Engineer: The target is a restriction endonuclease from an unclassified Methanosarcina, possibly just one domain of it. Its sequence is: MDGYKFEEFMKCVYEDLGYSVYHTPFSGDQGADLILTSKRKTKIAVQVKRYSGKVSNSAVQEVVAAKGFYKCTEGIVVTNSYFTDSAKQLAEANFIDLVDRNELEKLINTIHD
The binder is a 64-residue minibinder, and its starting sequence is: MKKEEIKEFLKGMGVDDLLKFYSAVLQAMDENPDDEEVAEELEEIADVMLELLIEIVKKKKKKK

Predicted complex (target, then binder):
Amino acid sequence: MDGYKFEEFMKCVYEDLGYSVYHTPFSGDQGADLILTSKRKTKIAVQVKRYSGKVSNSAVQEVVAAKGFYKCTEGIVVTNSYFTDSAKQLAEANFIDLVDRNELEKLINTIHD
Amino acid sequence: MKKEEIKEFLKGMGVDDLLKFYSAVLQAMDENPDDEEVAEELEEIADVMLELLIEIVKKKKKKK
Repeated sequence: MDGYKFEEFMKCVYEDLGYSVYHTPFSGDQGADLILTSKRKTKIAVQVKRYSGKVSNSAVQEVVAAKGFYKCTEGIVVTNSYFTDSAKQLAEANFIDLVDRNELEKLINTIHD
Repeated sequence: MKKEEIKEFLKGMGVDDLLKFYSAVLQAMDENPDDEEVAEELEEIADVMLELLIEIVKKKKKKK
């Protein structure tokens, strides 16, 4: 059950930002924890990583696969930590958005607006 | 430590501080992998911190 509460928190954040959010079931280990649908009907696969250390490029690989499985056009990896340089390079190459602790703080503060 | 005591200790922390402390709690769990009692206590603290963060998000949404 580690990390499920963090996923619930991220669901609340993205719902407040205006997304419709589907929390994937525990048995659906296809590389995404949340599926967001924007107002323009864009689908986004989100993988949520609860780590004490830096998140590696393997998380990016997983969300790229999740985009295919869930038929999303965009992918995001979210963490309460930071990403390795290799994760950033792979995400840039595959057009995956990375949300580290600094970006997460900005998202939550945007809710104030 | 009881859930209410954890909440009282963390009461008044802002989002930035809660996120930093949450990461520190996760690091402490990783540094004590063989101590199940410590891991359970740290996991409970982590869950309470996330509950507080959820409350912050929901409160600010209602105040909009």
Where on the target does it sit?

Analyst: On two target helices, Lys5 to Asp16 and Arg101 to Ile111, plus nearby loops holding Met1, Arg50, Tyr51 and Asn80. Phe6, Phe9, Cys12, Val13, Ile108 and Ile111 offer nonpolar surface. Around them lie positive Lys5, Arg50 and Arg101, and negative Glu8, Glu15, Asp16 and Glu105. The binder covers this with its helices 2 and 3. Every structure, gain, loss and tie we discuss is a computational estimate, not a measurement, so real binding remains unknown.

Engineer: Start with Leu26Trp, in helix 2. Would it be considered an affinity-maturing change?

Analyst: No, it is predicted to erode affinity, so the start remains the running best. Leu26 packs on the target's Arg50 and Ser52; Trp26 keeps only Arg50, and the binder's Glu43 loses its salt bridge with Arg50. The bulkier side chain may simply fit less well here.

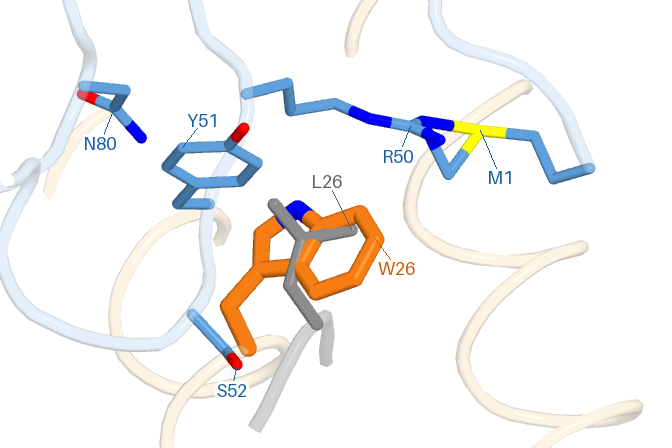
Leu26Trp near the target's Met1, Arg50, Tyr51, Ser52 and Asn80, with the old side chain gray, the new one orange and the target's residues blue. In every panel, a dashed line is a polar contact in that particular model; the text follows the consensus of the predictions, so the two can differ.

Engineer: Next, two helix 3 swaps together: Glu43Trp and Lys60Arg. Does the binder bind more or less avidly?

Analyst: Less avidly, by prediction, and neither swap is kept. Trp43 packs on Met1, Arg50 and Tyr51 and hydrogen-bonds to Tyr51, but Glu43's salt bridge with Arg50 is gone. Arg60 gains a salt bridge with Asp16 and hydrogen bonds to the backbone of Ile111 and Asp113. Losing the charge pair at 43 may matter, though the two effects can't be separated.

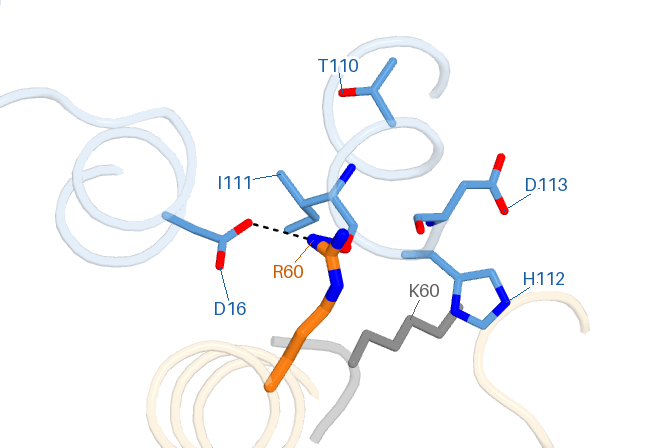
Lys60Arg beside the target's Asp16, Thr110, Ile111, His112 and Asp113.

Engineer: Now a mutant with four swaps: Lys20Gln, Leu26Ile, Glu43Phe and Ile54Leu. What do they do to binding?

Analyst: They are expected to impair it, and the running best stands. Phe43 hardly makes contact, where Glu43 pairs with Arg50. Ile26 keeps its neighbors, Gln20 stays as marginal as Lys20, and Leu54 trades Glu8 for Cys12 while holding Phe9. Glu51 also loses its salt bridge with Lys5. Weaker charge pairing is a plausible reason, but no single swap can be blamed.

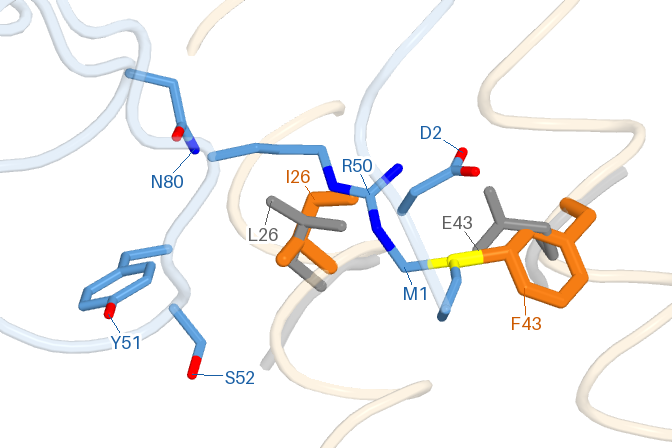
Leu26Ile and Glu43Phe near the target's Met1, Asp2, Arg50, Tyr51, Ser52 and Asn80.

Engineer: Take Ala46Glu with Val57Leu, both in helix 3. Is the pair affinity-maturing?

Analyst: Yes, it is predicted to mature affinity, and this mutant becomes the running best. Ala46 has no steady target contact; Glu46 forms a salt bridge with Arg50 and hydrogen-bonds to Asn80. Leu57 keeps Val57's packing on Phe9, Cys12, Val13 and Ile111 and adds Asp16. Opposite charge at 46 and a larger nonpolar side chain at 57 both suit their surroundings, but the pose also shifts, so credit stays shared.

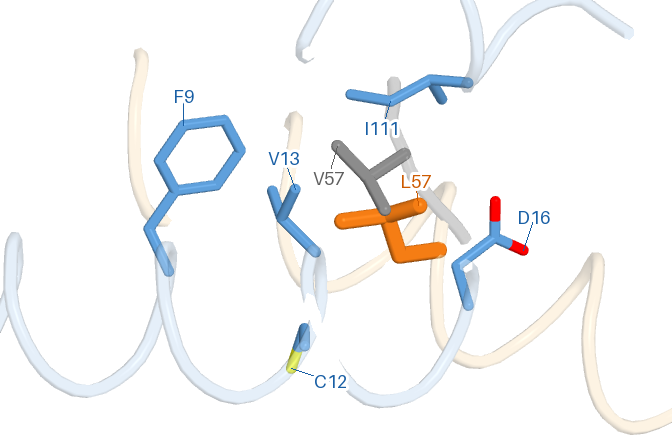
Val57Leu against the target's Phe9, Cys12, Val13, Asp16 and Ile111.

Engineer: On that background, Pro33Glu, in the loop between helices 2 and 3. More avid or less?

Analyst: Apparently neither; the computed ranking is about the same, and Pro33 stays. Pro33 has no steady contact, whereas Glu33 hydrogen-bonds to Tyr51. Meanwhile Glu46 stops packing on Arg50, which may offset the gain.

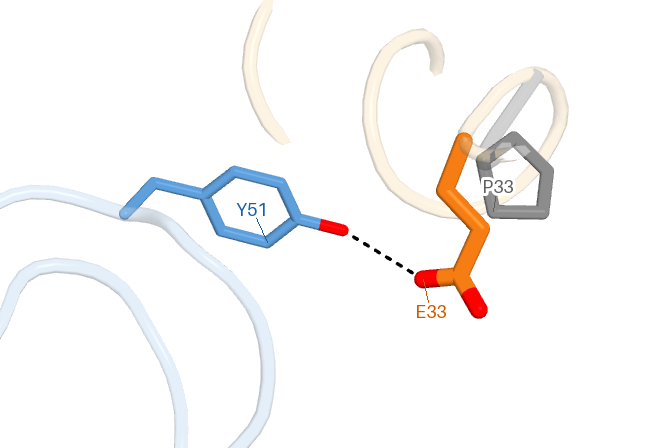
Pro33Glu beside the target's Tyr51.

Engineer: Ser23Arg in helix 2, together with Glu46Ala. What happens to binding?

Analyst: The model says it is impaired, so both swaps are dropped. Arg23 forms a salt bridge with Glu105 and a hydrogen bond to Asn102, replacing Ser23's hydrogen bond to Glu105. Ala46, however, gives up the salt bridge with Arg50 and the hydrogen bond to Asn80, keeping only some packing on Tyr51. The lost charge pair may outweigh the new one.

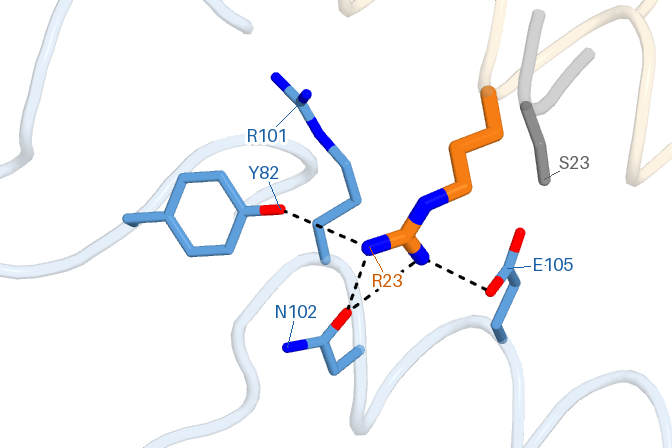
Ser23Arg near the target's Tyr82, Arg101, Asn102 and Glu105.

Engineer: Leu26Lys and Asp47Ser, one in each helix. Would this count as affinity maturation?

Analyst: No, it is predicted to erode affinity badly, and the running best is unchanged. Leu26 now packs on Asn80 and Arg101; Lys26 puts a positive charge near positive Arg101. Ser47 has no steady contact, while Asp47 holds a salt bridge with Arg50. Both changes work against the local charges, so either could contribute.

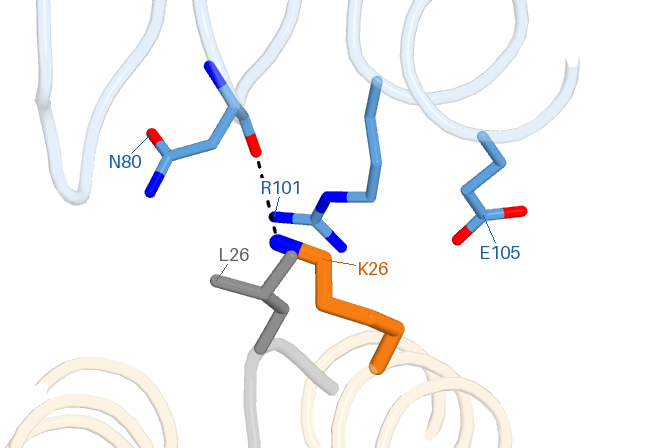
Leu26Lys near the target's Asn80, Arg101 and Glu105.

Engineer: Another four: Ser23Thr, Asp30Glu, Glu43Gln and Asp47His. More or less avid?

Analyst: Less avid, according to the predictions, and none is carried forward. Thr23 keeps the hydrogen bond to Glu105, and Glu30 keeps the salt bridge with Arg101 but swaps a hydrogen bond to Tyr51 for packing. Gln43 loses its backbone hydrogen bond to Arg50. His47 packs on Met1 and Lys5 instead of pairing with Arg50. Less negative charge facing Arg50 is a likely factor, not a proven one.

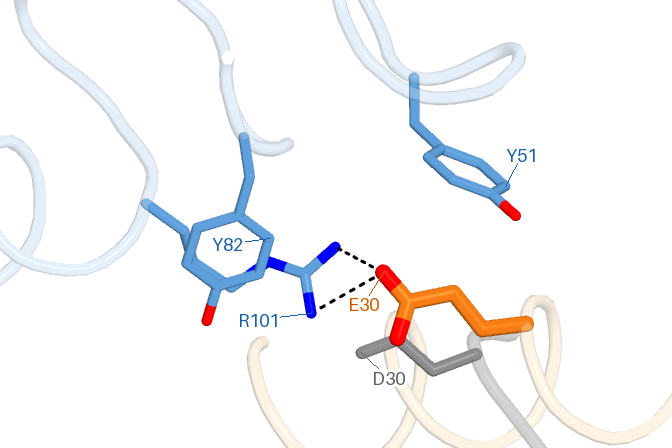
Asp30Glu beside the target's Tyr51, Tyr82 and Arg101.

Engineer: Leu26Ile with Asp47Ser. What does this do to binding?

Analyst: It is modelled as impairing binding, so Leu26 and Asp47 stay. Ile26 holds Arg101 but loses Asn80. Ser47 hydrogen-bonds to Lys5, yet the salt bridge with Arg50 disappears. An uncharged serine can't replace that pairing, which may explain part of the drop.

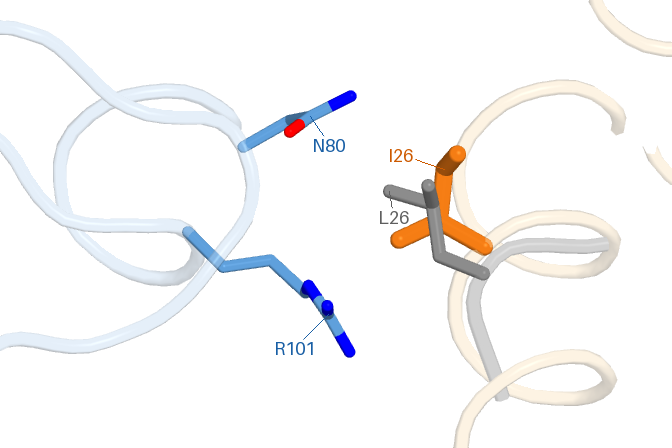
Leu26Ile near the target's Asn80 and Arg101.

Engineer: Glu43Leu and Lys58Phe, both in helix 3. Affinity-maturing?

Analyst: No, the predictions have it eroding affinity, and the mutant is set aside. Phe58 packs on Phe9, Cys12, Val13, Asp16 and Ile111, but Lys58's salt bridge with Glu8 is lost. Leu43 keeps the backbone hydrogen bond to Arg50. Elsewhere, Leu57 leaves Phe9 and Glu51 loses its salt bridge with Lys5. The added nonpolar contact may not repay the lost charge pairs.

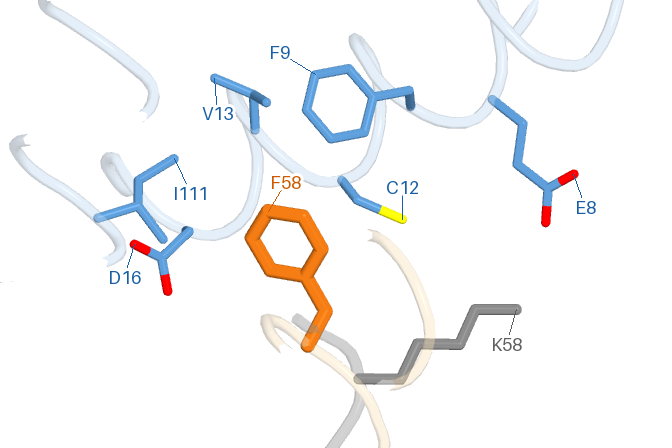
Lys58Phe against the target's Glu8, Phe9, Cys12, Val13, Asp16 and Ile111.

Engineer: Leu26Glu, Glu43Asp, Glu46Ala and Leu50Met together. How avid is the result?

Analyst: Far less avid, it is predicted, and the running best holds. Glu26 forms a salt bridge with Arg50, but Ala46 gives one up, and Asp47 turns from Arg50 to Lys5. Asp43 moves to Met1, while Met50 keeps its nonpolar neighbors and adds Met1. Charges seem to be reshuffled rather than gained, though that hardly accounts for so large a fall.

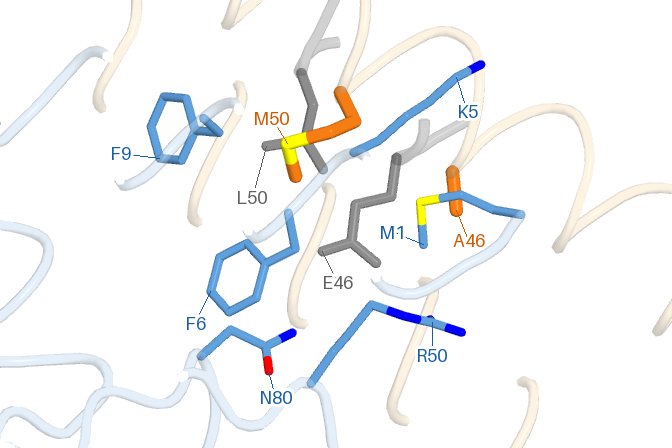
Leu50Met and Glu46Ala near the target's Met1, Lys5, Phe6, Phe9, Arg50 and Asn80.

Engineer: A single swap in helix 3, Leu53Phe. What does it do?

Analyst: It is predicted to enhance binding, and Phe53 joins the running best. Both side chains pack on Phe9, so the contacts explain little by themselves. Tyr22 gains Ile108 but loses its hydrogen bond to Asn80. A larger aromatic side chain may simply cover more of this nonpolar surface.

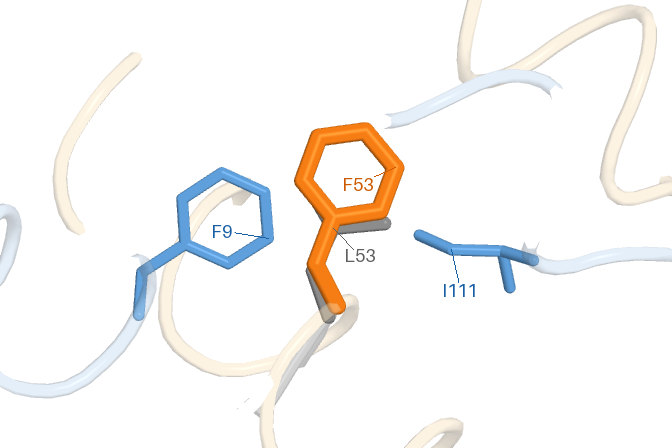
Leu53Phe near the target's Phe9 and Ile111.

Engineer: Pro33Glu again, now with Ala39Met at the start of helix 3. Does the pair mature affinity?

Analyst: Yes, by prediction, and both swaps are carried forward. Glu33 hydrogen-bonds to Tyr51 and packs on it; Met39 also packs on Tyr51, where Ala39 has no steady contact. Since Pro33Glu alone is neutral earlier, Met39's larger nonpolar side chain may be what helps, but the background now differs.

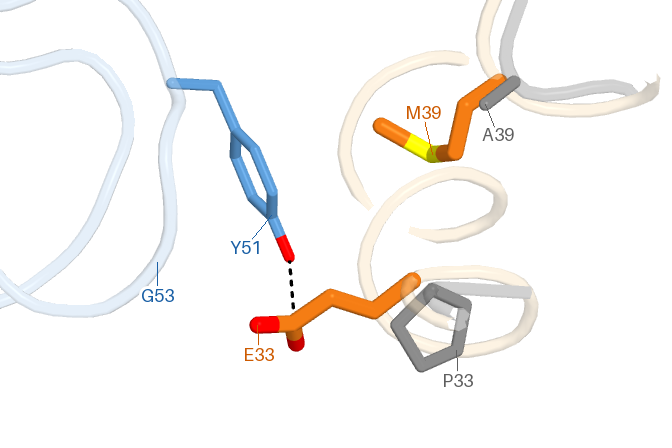
Pro33Glu and Ala39Met near the target's Tyr51 and Gly53.

Engineer: Met49Leu, also in helix 3. More avid, or less?

Analyst: Apparently neither; predicted binding looks about the same, and Met49 stays. Neither side chain has a steady target contact, which fits a neutral result.

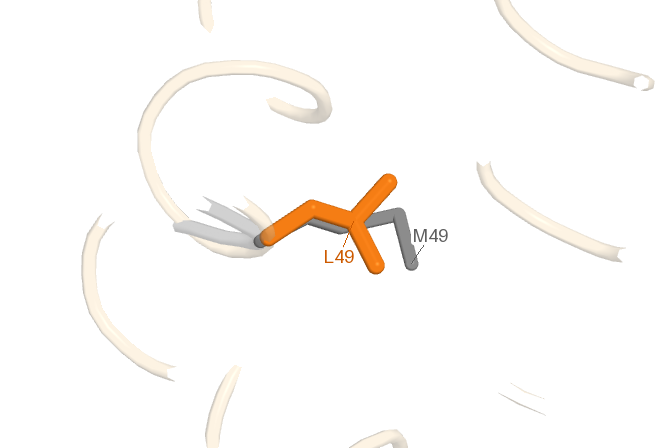
Met49Leu, with no target residue close enough to be drawn.

Engineer: Leu26Asp, Met29Phe, Met39Tyr and Phe53Val. What is the effect?

Analyst: Binding is expected to be severely impaired, and all four are dropped. The model no longer settles on a trustworthy pose, so the new contacts can't be read. What is at stake is clear: Leu26 on Asn80 and Arg101, Met29 and Met39 on Tyr51, and Phe53 on Phe9 and Ile111. Shrinking Phe53 and charging position 26 may both cost nonpolar contact.

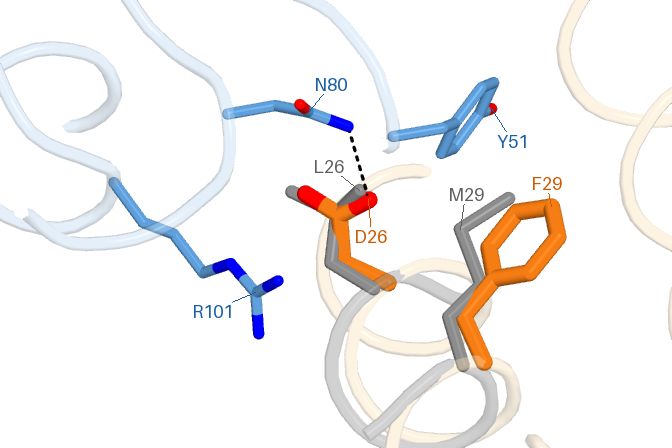
Leu26Asp and Met29Phe near the target's Tyr51, Asn80 and Arg101.

Engineer: Gly14Ser, Glu36Lys, Glu44Leu and Lys64Gln. Affinity-maturing as a set?

Analyst: Yes, the set is predicted to mature affinity, and it becomes the running best. The contacts don't say why. Positions 14, 36 and 44 have no steady target contact before or after, and residue 64 only grazes Asp16 either way. The one gain is a backbone hydrogen bond from Met29 to Tyr51. No individual swap earns the credit.

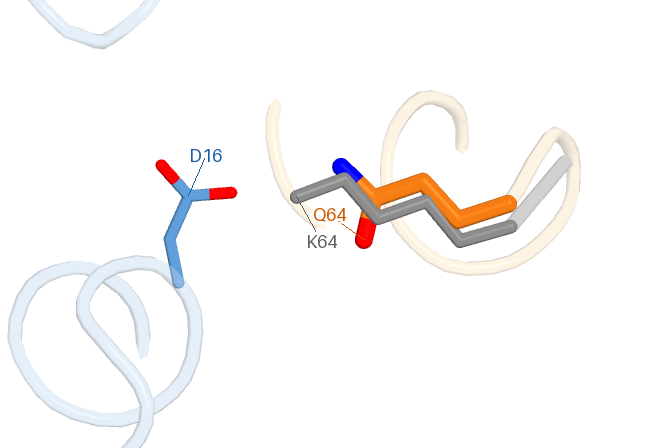
Lys64Gln near the target's Asp16.

Engineer: Glu51Pro with Leu57Val, both in helix 3. Does avidity rise or fall?

Analyst: It falls steeply in the predictions, and neither swap is kept. Pro51 still packs on Lys5 but can't form Glu51's salt bridge. Val57 loses Phe9 and Val13, and Lys61 loses its salt bridge with Glu15. Proline also tends to disrupt helices, a likely contributor here.

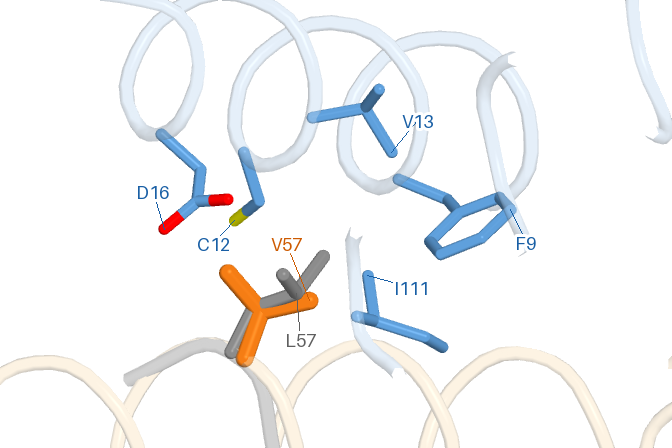
Leu57Val against the target's Phe9, Cys12, Val13, Asp16 and Ile111.

Engineer: Leu26Tyr, Leu50Tyr, Phe53Ile and Lys60Arg. What do these do to binding?

Analyst: They are predicted to impair it strongly, so the running best stays. Tyr26 and Tyr50 each gain a hydrogen bond to Asn80, but Tyr50 loses Lys5 and Ile53 loses Ile111. Arg60 keeps the salt bridge with Asp16. Adding polar groups and trimming Phe53 may weaken the nonpolar packing, though the swaps can't be separated.

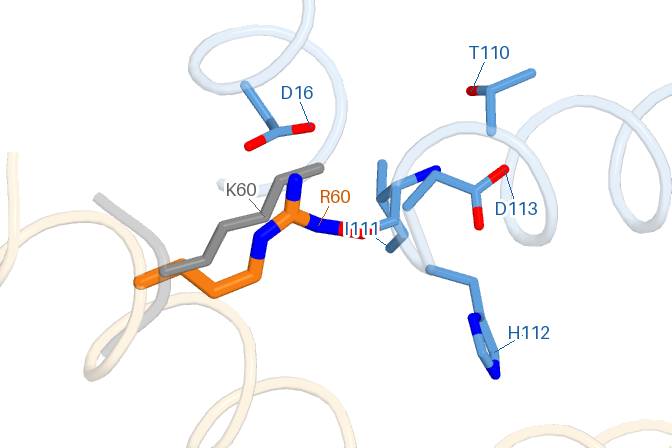
Lys60Arg beside the target's Asp16, Thr110, Ile111, His112 and Asp113.

Engineer: So which design comes out on top?

Analyst: The mutant carrying Gly14Ser, Glu36Lys, Glu44Leu and Lys64Gln on top of the earlier gains. It is predicted to be far better than the start, with a confidently modelled interface. Its sequence is: MKKEEIKEFLKGMSVDDLLKFYSAVLQAMDENEDDKEVMEELELIEDVMLELFIEILKKKKKKQ

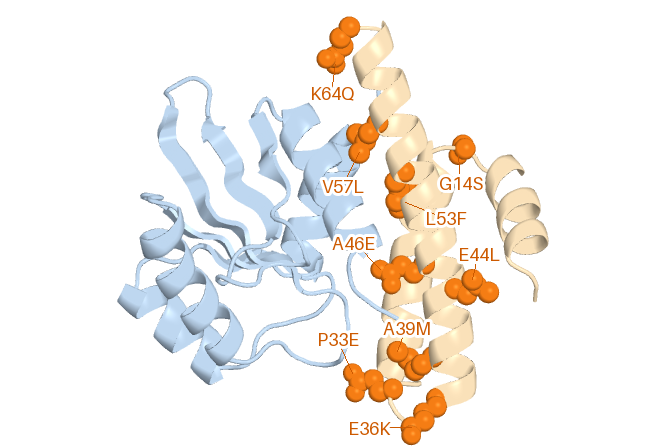
The whole final complex, with the target pale blue, the binder pale orange and the side chains that differ from the start shown as orange spheres.

Engineer: What does this target want from a binder?

Analyst: The predictions favor a nonpolar stripe on helix 3, with Leu50, Phe53, Ile54 and Leu57 against Phe6, Phe9, Cys12, Val13 and Ile111. Phe53 has the clearest support, because it improves the ranking alone. Around the stripe, they favor acids facing the target's bases: Glu46 and Asp47 toward Arg50, Glu51 toward Lys5, Asp30 toward Arg101. Lys60 and Lys61 answer Asp16 and Glu15. Near Tyr51, Glu33 and Met39 work as a pair.

Keep Leu26: Trp alone ranks worse, and Ile, Lys, Glu, Asp and Tyr all appear in losing sets. Keep Glu43 too, since every replacement sits in a losing set, though never alone. Avoid removing the acids at 46 and 47, or placing proline at 51; those warnings also come from combined swaps, so hold them more loosely.